Side-chain changes in a minibinder against a bacterial restriction endonuclease

The starting design was a 91-residue helical minibinder that lay against a bacterial restriction endonuclease with its second, third and fourth helices. In what follows, all structures and effects on binding were computed, not measured.

Target sequence: MIIAAEYPFNGGESLKETHSHLLQEITDIITSVDASQYKTKTSEEITMPGKILYSPQDLNDAFERGFVKQGWRKKVRINCSYPTKYYSPGYSPKPMNRGAYREIDFLKDRLCVEVQFGKYAFMVYNVCAKMTIFRNLNYIDAGIEIVPVKSFADEMSSGVSYFEQIAWDLEKRGVADIDIPVLILGIDVGDGNGKIMEDDSLMQLSLDFGDYSE

Starting binder sequence: GDFEEALRDLDNGDFDDIVDVLEDLFDKAFMFVWNNPDKVTEDHFRKFRRLGRFVADLADEIGDADWHELLGGIDFLLELTRNALAAKAAR

On binder helix 2, Phe26, Phe30, Met31 and Trp34 covered the target's Tyr120, Ala121, Phe122 and Val124, while Glu23, Asp24 and Asp27 gathered around target Lys119. From helix 3, Asp60 hydrogen-bonded to the backbone of the target loop at Asn97 to Gly99. Helix 4 set His68 against target Ala100 and Tyr101, and Phe76 against Tyr125, Cys128 and Ala129. Its Glu69 and Asp75 formed salt bridges with target Lys130 and Arg102, respectively. Each trial mutated the best design so far, the incumbent, and was compared with it.

Trial 1, E23I/W34Y/G73I, was predicted to weaken binding greatly, and the variant could not be placed reliably on the target. Binder Glu23 had lain against target Lys119 and Phe122, Trp34 against Val124 and Arg173, and Gly73 close to Tyr125. A lost charge, a smaller ring or crowding by the branched Ile73 could each have been responsible.

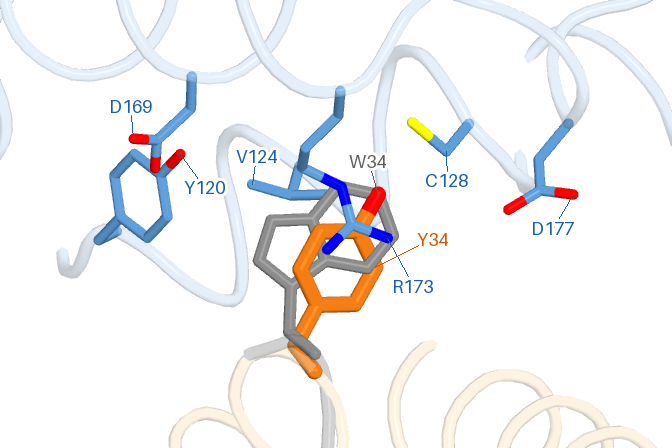
W34Y laid onto the earlier pose near target Tyr120, Val124 and Arg173, with the old side chain gray, the new one orange and target residues blue. The close-ups each come from a single predicted structure, whose polar contacts are dashed; some don't hold up in repeat predictions, and the text doesn't count them.

In trial 2, F30W/I62L/G63A came out far behind in the prediction, without a dependable binding pose. Binder Phe30 had rested on target Ala121 and Val124, where tryptophan may have been too wide. Ile62 and Gly63 had only grazed the target near Arg98, but replacing a loop glycine can strain a turn, so the cause remained open.

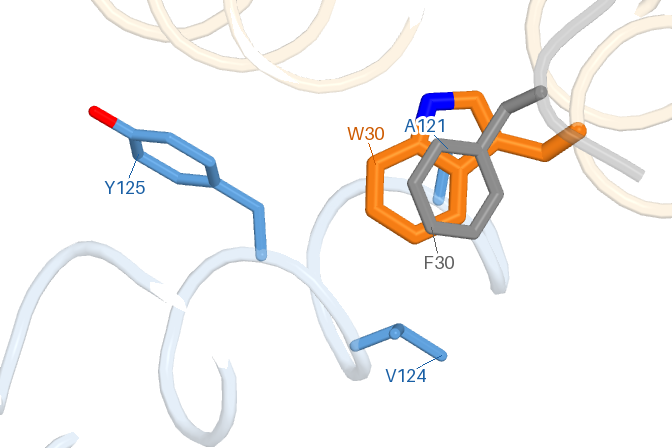
F30W beside target Ala121, Val124 and Tyr125.

R53G/D60E/L71K, trial 3, underperformed badly in silico and left the binder's position uncertain. The mutations removed the side chain that met target Tyr87, lengthened the acid that bonded to the Asn97 to Gly99 backbone, and put a charge where leucine had touched Tyr82. Their effects could not be separated.

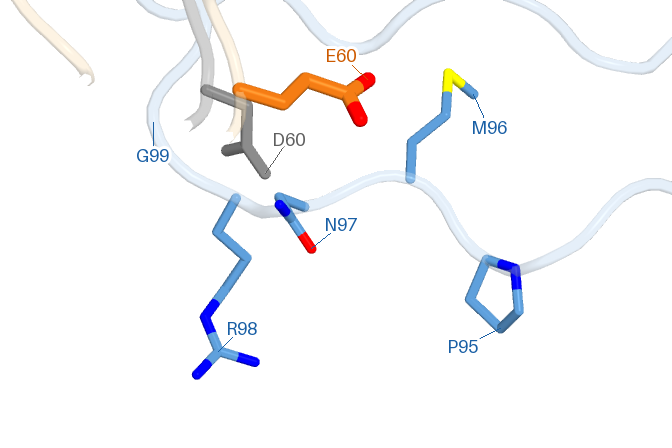
D60E at the target loop from Pro95 to Gly99.

Trial 4 combined F45Y/D64P/L70A and fell far behind in the prediction, with no trustworthy pose. Binder Phe45 had made no consistent target contact, while Asp64 and Leu70 had only brushed target Tyr101 and Phe122. Such light contacts did not explain the loss, which may have come from disturbing the binder's own core or loop.

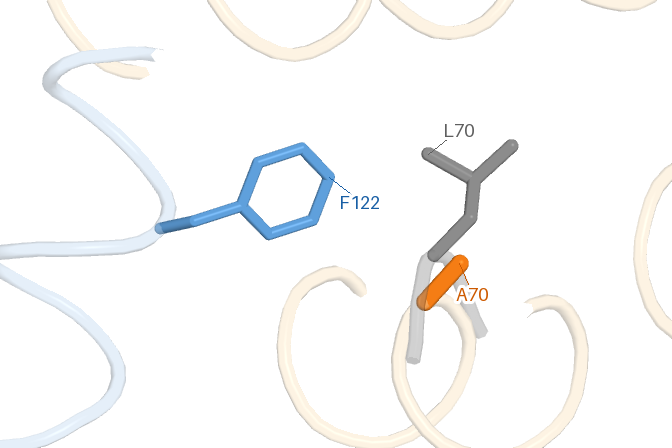
L70A laid onto the earlier pose next to target Phe122.

F76W alone, in trial 5, left predicted binding about the same. The larger ring kept phenylalanine's contacts with target Tyr125, Cys128 and Ala129 and also reached Val124. Elsewhere, binder Asp27 and Phe30 gained contact with target Tyr120 and Arg53 bonded to Tyr91, but Asp60 lost its bond to Gly99. The site apparently had room for tryptophan without rewarding it, and Phe76 stayed.

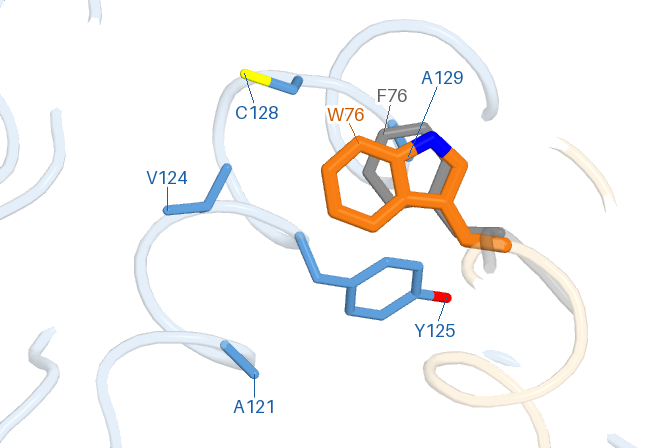
F76W among target Val124, Tyr125, Cys128 and Ala129.

Trial 6 made the single mutation F26I, which was predicted to weaken binding sharply and gave no convincing complex. Binder Phe26 had lain across target Ala121 and Phe122. Isoleucine is also hydrophobic, but it is shorter and branches near the backbone, so this patch probably needed the reach and flat face of the ring.

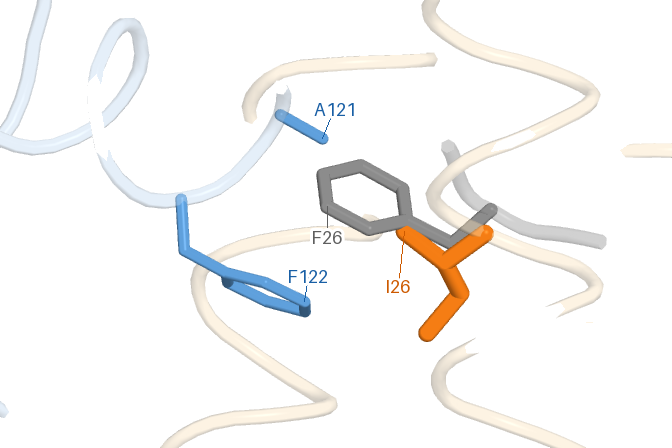
F26I facing target Ala121 and Phe122.

With F45M/A56L/G72Y, trial 7 underperformed by a wide margin in silico, and no reliable pose emerged. Binder Ala56 had touched target Tyr82, and Gly72 had sat just within reach of Arg102 and Tyr125. Enlarging either could have held the surfaces apart, although the change at Phe45, away from the interface, might also have mattered.

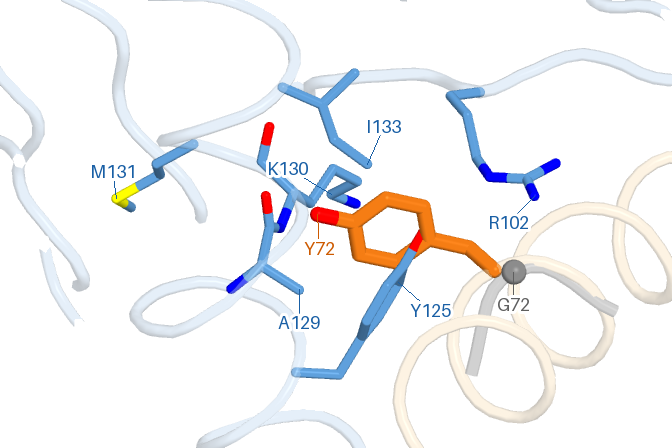
G72Y laid onto the earlier pose near target Arg102, Tyr125 and Lys130.

In trial 8, D60Q came out behind in the prediction. Binder Asp60 had hydrogen-bonded to the backbone of target Asn97, Arg98 and Gly99. Glutamine kept contact with Met96 but bonded to the Lys94 backbone instead, while binder Arg53 picked up Tyr91. A short carboxylate can accept bonds from successive backbone NH groups, and the longer, neutral amide seemingly could not reproduce that fit.

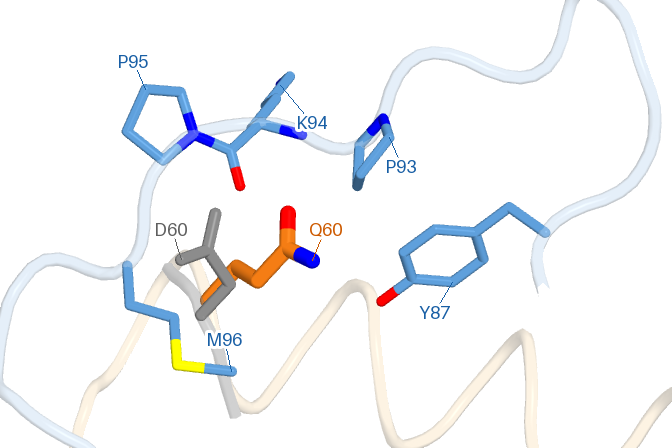
D60Q near target Lys94, Pro95 and Met96, with the old binder laid onto the new pose.

Trial 9, D27I/L71D/F76Y, was predicted to weaken binding severely, with the docking left unresolved. Isoleucine could not make the side-chain bond that binder Asp27 offered the target's Ala121 backbone. Asp71 put a charge where leucine had met target Tyr82, and Tyr76 added a hydroxyl at the largely nonpolar patch around Cys128. Any of these might have been costly.

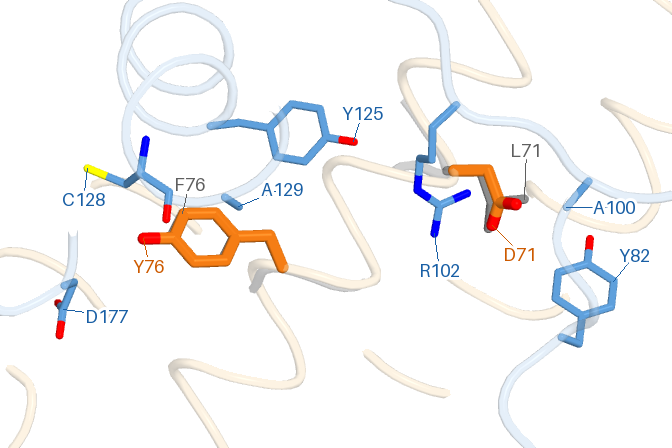
F76Y and L71D laid onto the earlier pose near target Tyr82, Arg102, Tyr125 and Cys128.

F26G/E61Q/G72A finished far behind in the prediction in trial 10 and produced no credible pose. Losing the Phe26 ring from target Ala121 and Phe122 was a plausible cause, given trial 6. That left little to be learned about neutralizing binder Glu61 near target Arg98, or adding a methyl at position 72 near Arg102 and Tyr125.

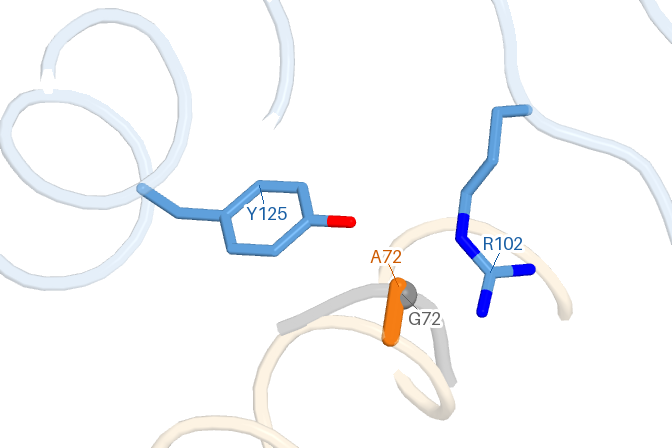
G72A beside target Arg102 and Tyr125.

Trial 11 introduced D24Q/W34V/G63E and underperformed heavily in silico, with no settled placement. Glutamine removed the charge behind binder Asp24's salt bridge to target Lys119, and valine offered much less surface than Trp34 to Val124 and Arg173. The loop glycine was replaced too, so no single mutation could be blamed.

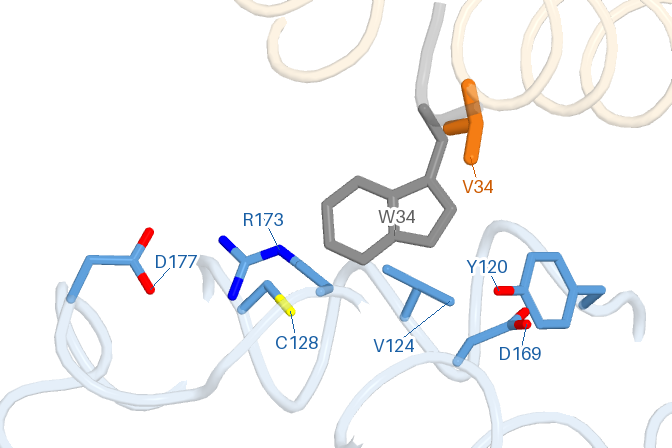
W34V near target Tyr120, Val124 and Arg173.

Trial 12 tested G72Y by itself, and it was predicted to weaken binding greatly, again without a reliable pose. Glycine had let binder helix 4 pass close to target Arg102 and Tyr125, a gap that probably could not hold a ring. This mutation was therefore enough to produce a loss like that of trial 7, though its partners there were not cleared.

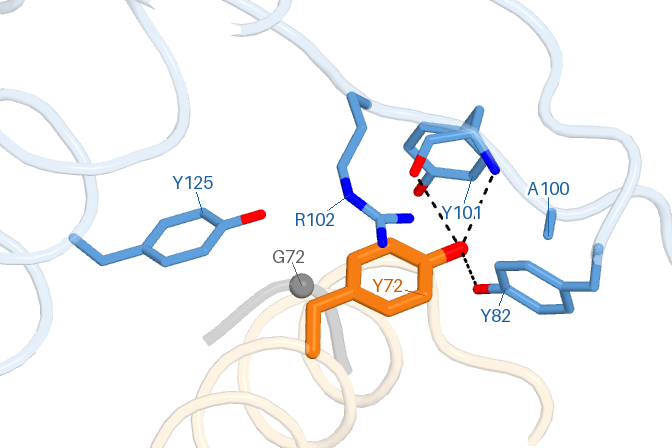
G72Y among target Tyr82, Tyr101, Arg102 and Tyr125.

In trial 13, H68Q came out ahead in the prediction. Glutamine retained histidine's contacts with target Ala100 and Tyr101 and added hydrogen bonds to the backbone of Gly99 and Tyr101. Its flexible amide can both donate and accept, which likely suited this exposed backbone. Binder Asp27 also gained a bond to the target's Tyr120 backbone, while Leu71 left Tyr82 and a backbone bond from Asp60 to Arg98 became less consistent. The H68Q design became the incumbent.

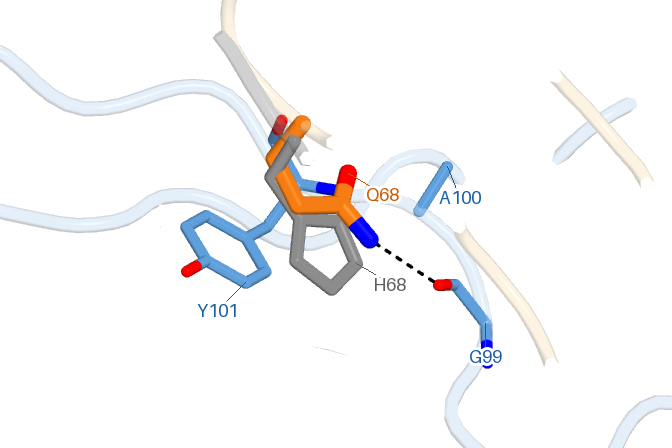
H68Q alongside target Gly99, Ala100 and Tyr101.

E23Y/E69M/G73M, trial 14, was predicted to bind far more weakly than the new incumbent and could not be docked with confidence. Methionine at binder position 69 gave up the charge that paired with target Lys130. The other mutations added bulk beside target Phe122 and Tyr125, so crowding was as plausible an explanation as the missing salt bridge.

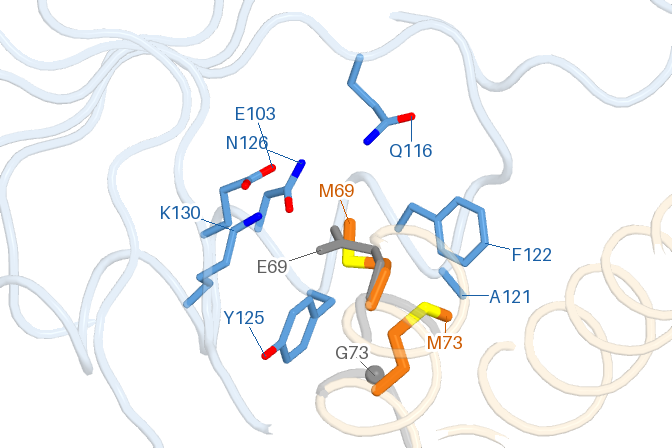
E69M and G73M near target Phe122, Tyr125, Asn126 and Lys130.

Trial 15, D24E/D60G/Q68N, came out far behind in the prediction. Binder Glu24 preserved the salt bridge to target Lys119, but Gly60 lost the hydrogen bonds to the target loop and merely skimmed it. The shorter Asn68 held Tyr101 while losing Gly99 and Ala100, and binder Glu69 slipped off Tyr125. Loosening the loop at both positions 60 and 68 probably accounted for much of the loss.

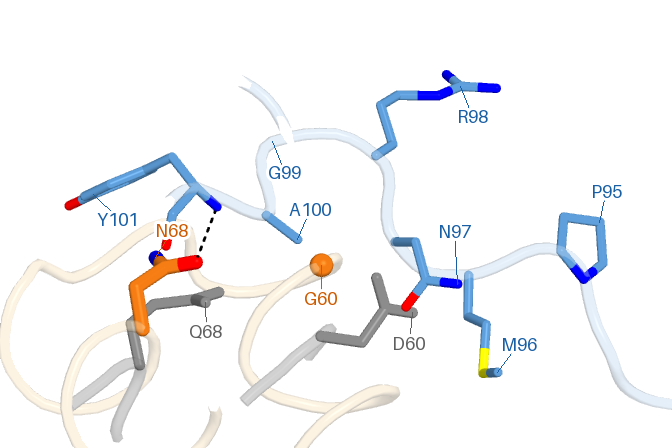
D60G and Q68N along the target stretch from Pro95 to Tyr101.

F76M underperformed in silico in trial 16. Methionine still touched target Tyr125 and Ala129 but no longer reached Cys128. Since tryptophan had kept that contact and held level, the patch seemed to prefer a broad ring to a thin, flexible chain.

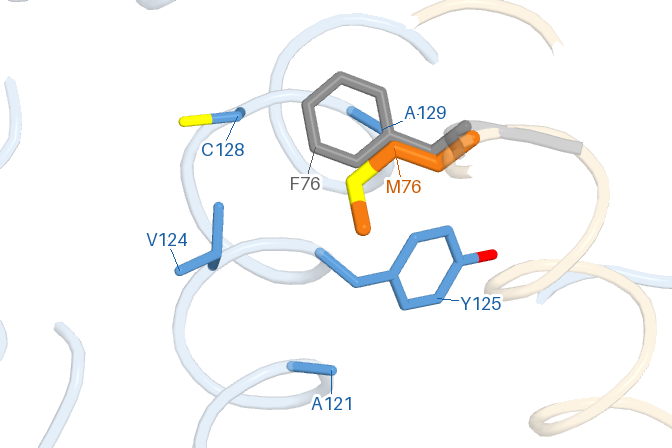
F76M facing target Tyr125, Cys128 and Ala129.

Trial 17, M31Q/W67L/D75A, outperformed the incumbent in silico and replaced it. Binder Gln31 lay against target Tyr120 as methionine had, and neither residue at position 67 made steady target contact. Ala75 gave up the salt bridge to target Arg102. In the resulting model, binder Trp34 hydrogen-bonded to Tyr120, Glu61 bonded to Asn97 and Arg98, and Leu70 sat more firmly on Phe122. The mutated residues' own contacts did not explain the gain, and none could be credited alone, though the binder may have settled slightly differently.

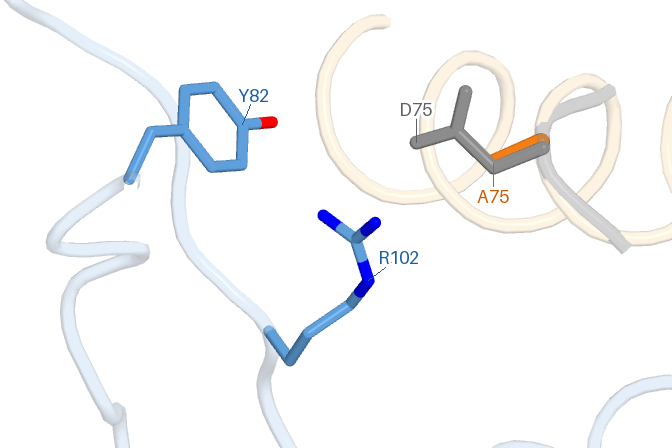
D75A near target Tyr82 and Arg102.

In trial 18, D27G/Q68E/L70M was predicted to weaken binding substantially. Binder Gly27 lost the bonds to the target's Tyr120 and Ala121 backbone and the contact with Lys119. Glu68, lacking glutamine's amide donor, kept Tyr101 but lost Gly99 and Ala100, and binder Asp60 also let go of Gly99. Met70 still touched Phe122, so the lost backbone bonds were the likelier cause.

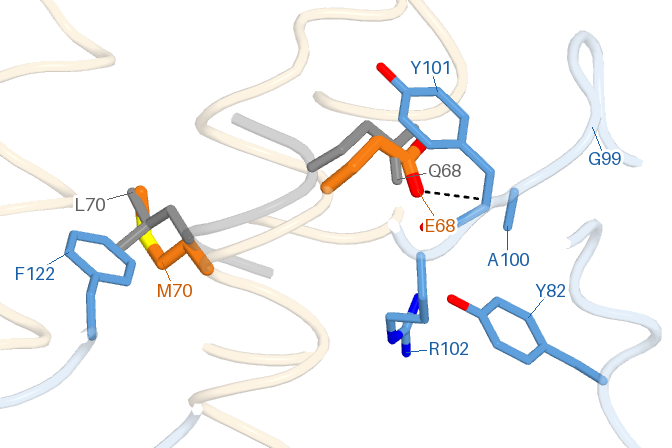
Q68E and L70M near target Gly99, Ala100, Tyr101 and Phe122.

The best design overall was that of trial 17, carrying M31Q/W67L/H68Q/D75A. It came out far ahead of the start in the prediction, with a confidently modelled interface.

Final binder sequence: GDFEEALRDLDNGDFDDIVDVLEDLFDKAFQFVWNNPDKVTEDHFRKFRRLGRFVADLADEIGDADLQELLGGIAFLLELTRNALAAKAAR

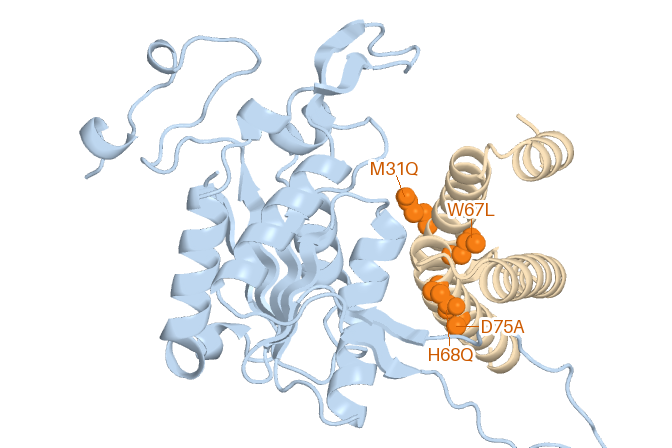
The whole final complex, with the target pale blue, the binder pale orange and side chains that differ from the start as orange spheres.

The predictions favored a binder that hydrogen-bonded to the target's exposed backbone and covered its helical surface with aromatic rings. For the backbone from Asn97 to Tyr101, they preferred a short carboxylate at binder position 60 and glutamine at 68, both supported by single mutations. On the helical surface, they favored phenylalanine at 26 against target Ala121 and Phe122, and a ring at 76 against Tyr125, Cys128 and Ala129, where tryptophan served about as well as phenylalanine.

Other contacts persisted in the best model but were only tested in combinations. These included binder Phe30 and Trp34 around target Val124, Asp27 at the Tyr120 and Ala121 backbone, and the acids at 24 and 69 paired with Lys119 and Lys130. The salt bridge to target Arg102 appeared dispensable, at least alongside M31Q/W67L. The predictions argued most directly against a bulky ring in place of Gly72, aliphatic substitutes such as isoleucine at 26 or methionine at 76, and a longer, neutral side chain in place of Asp60.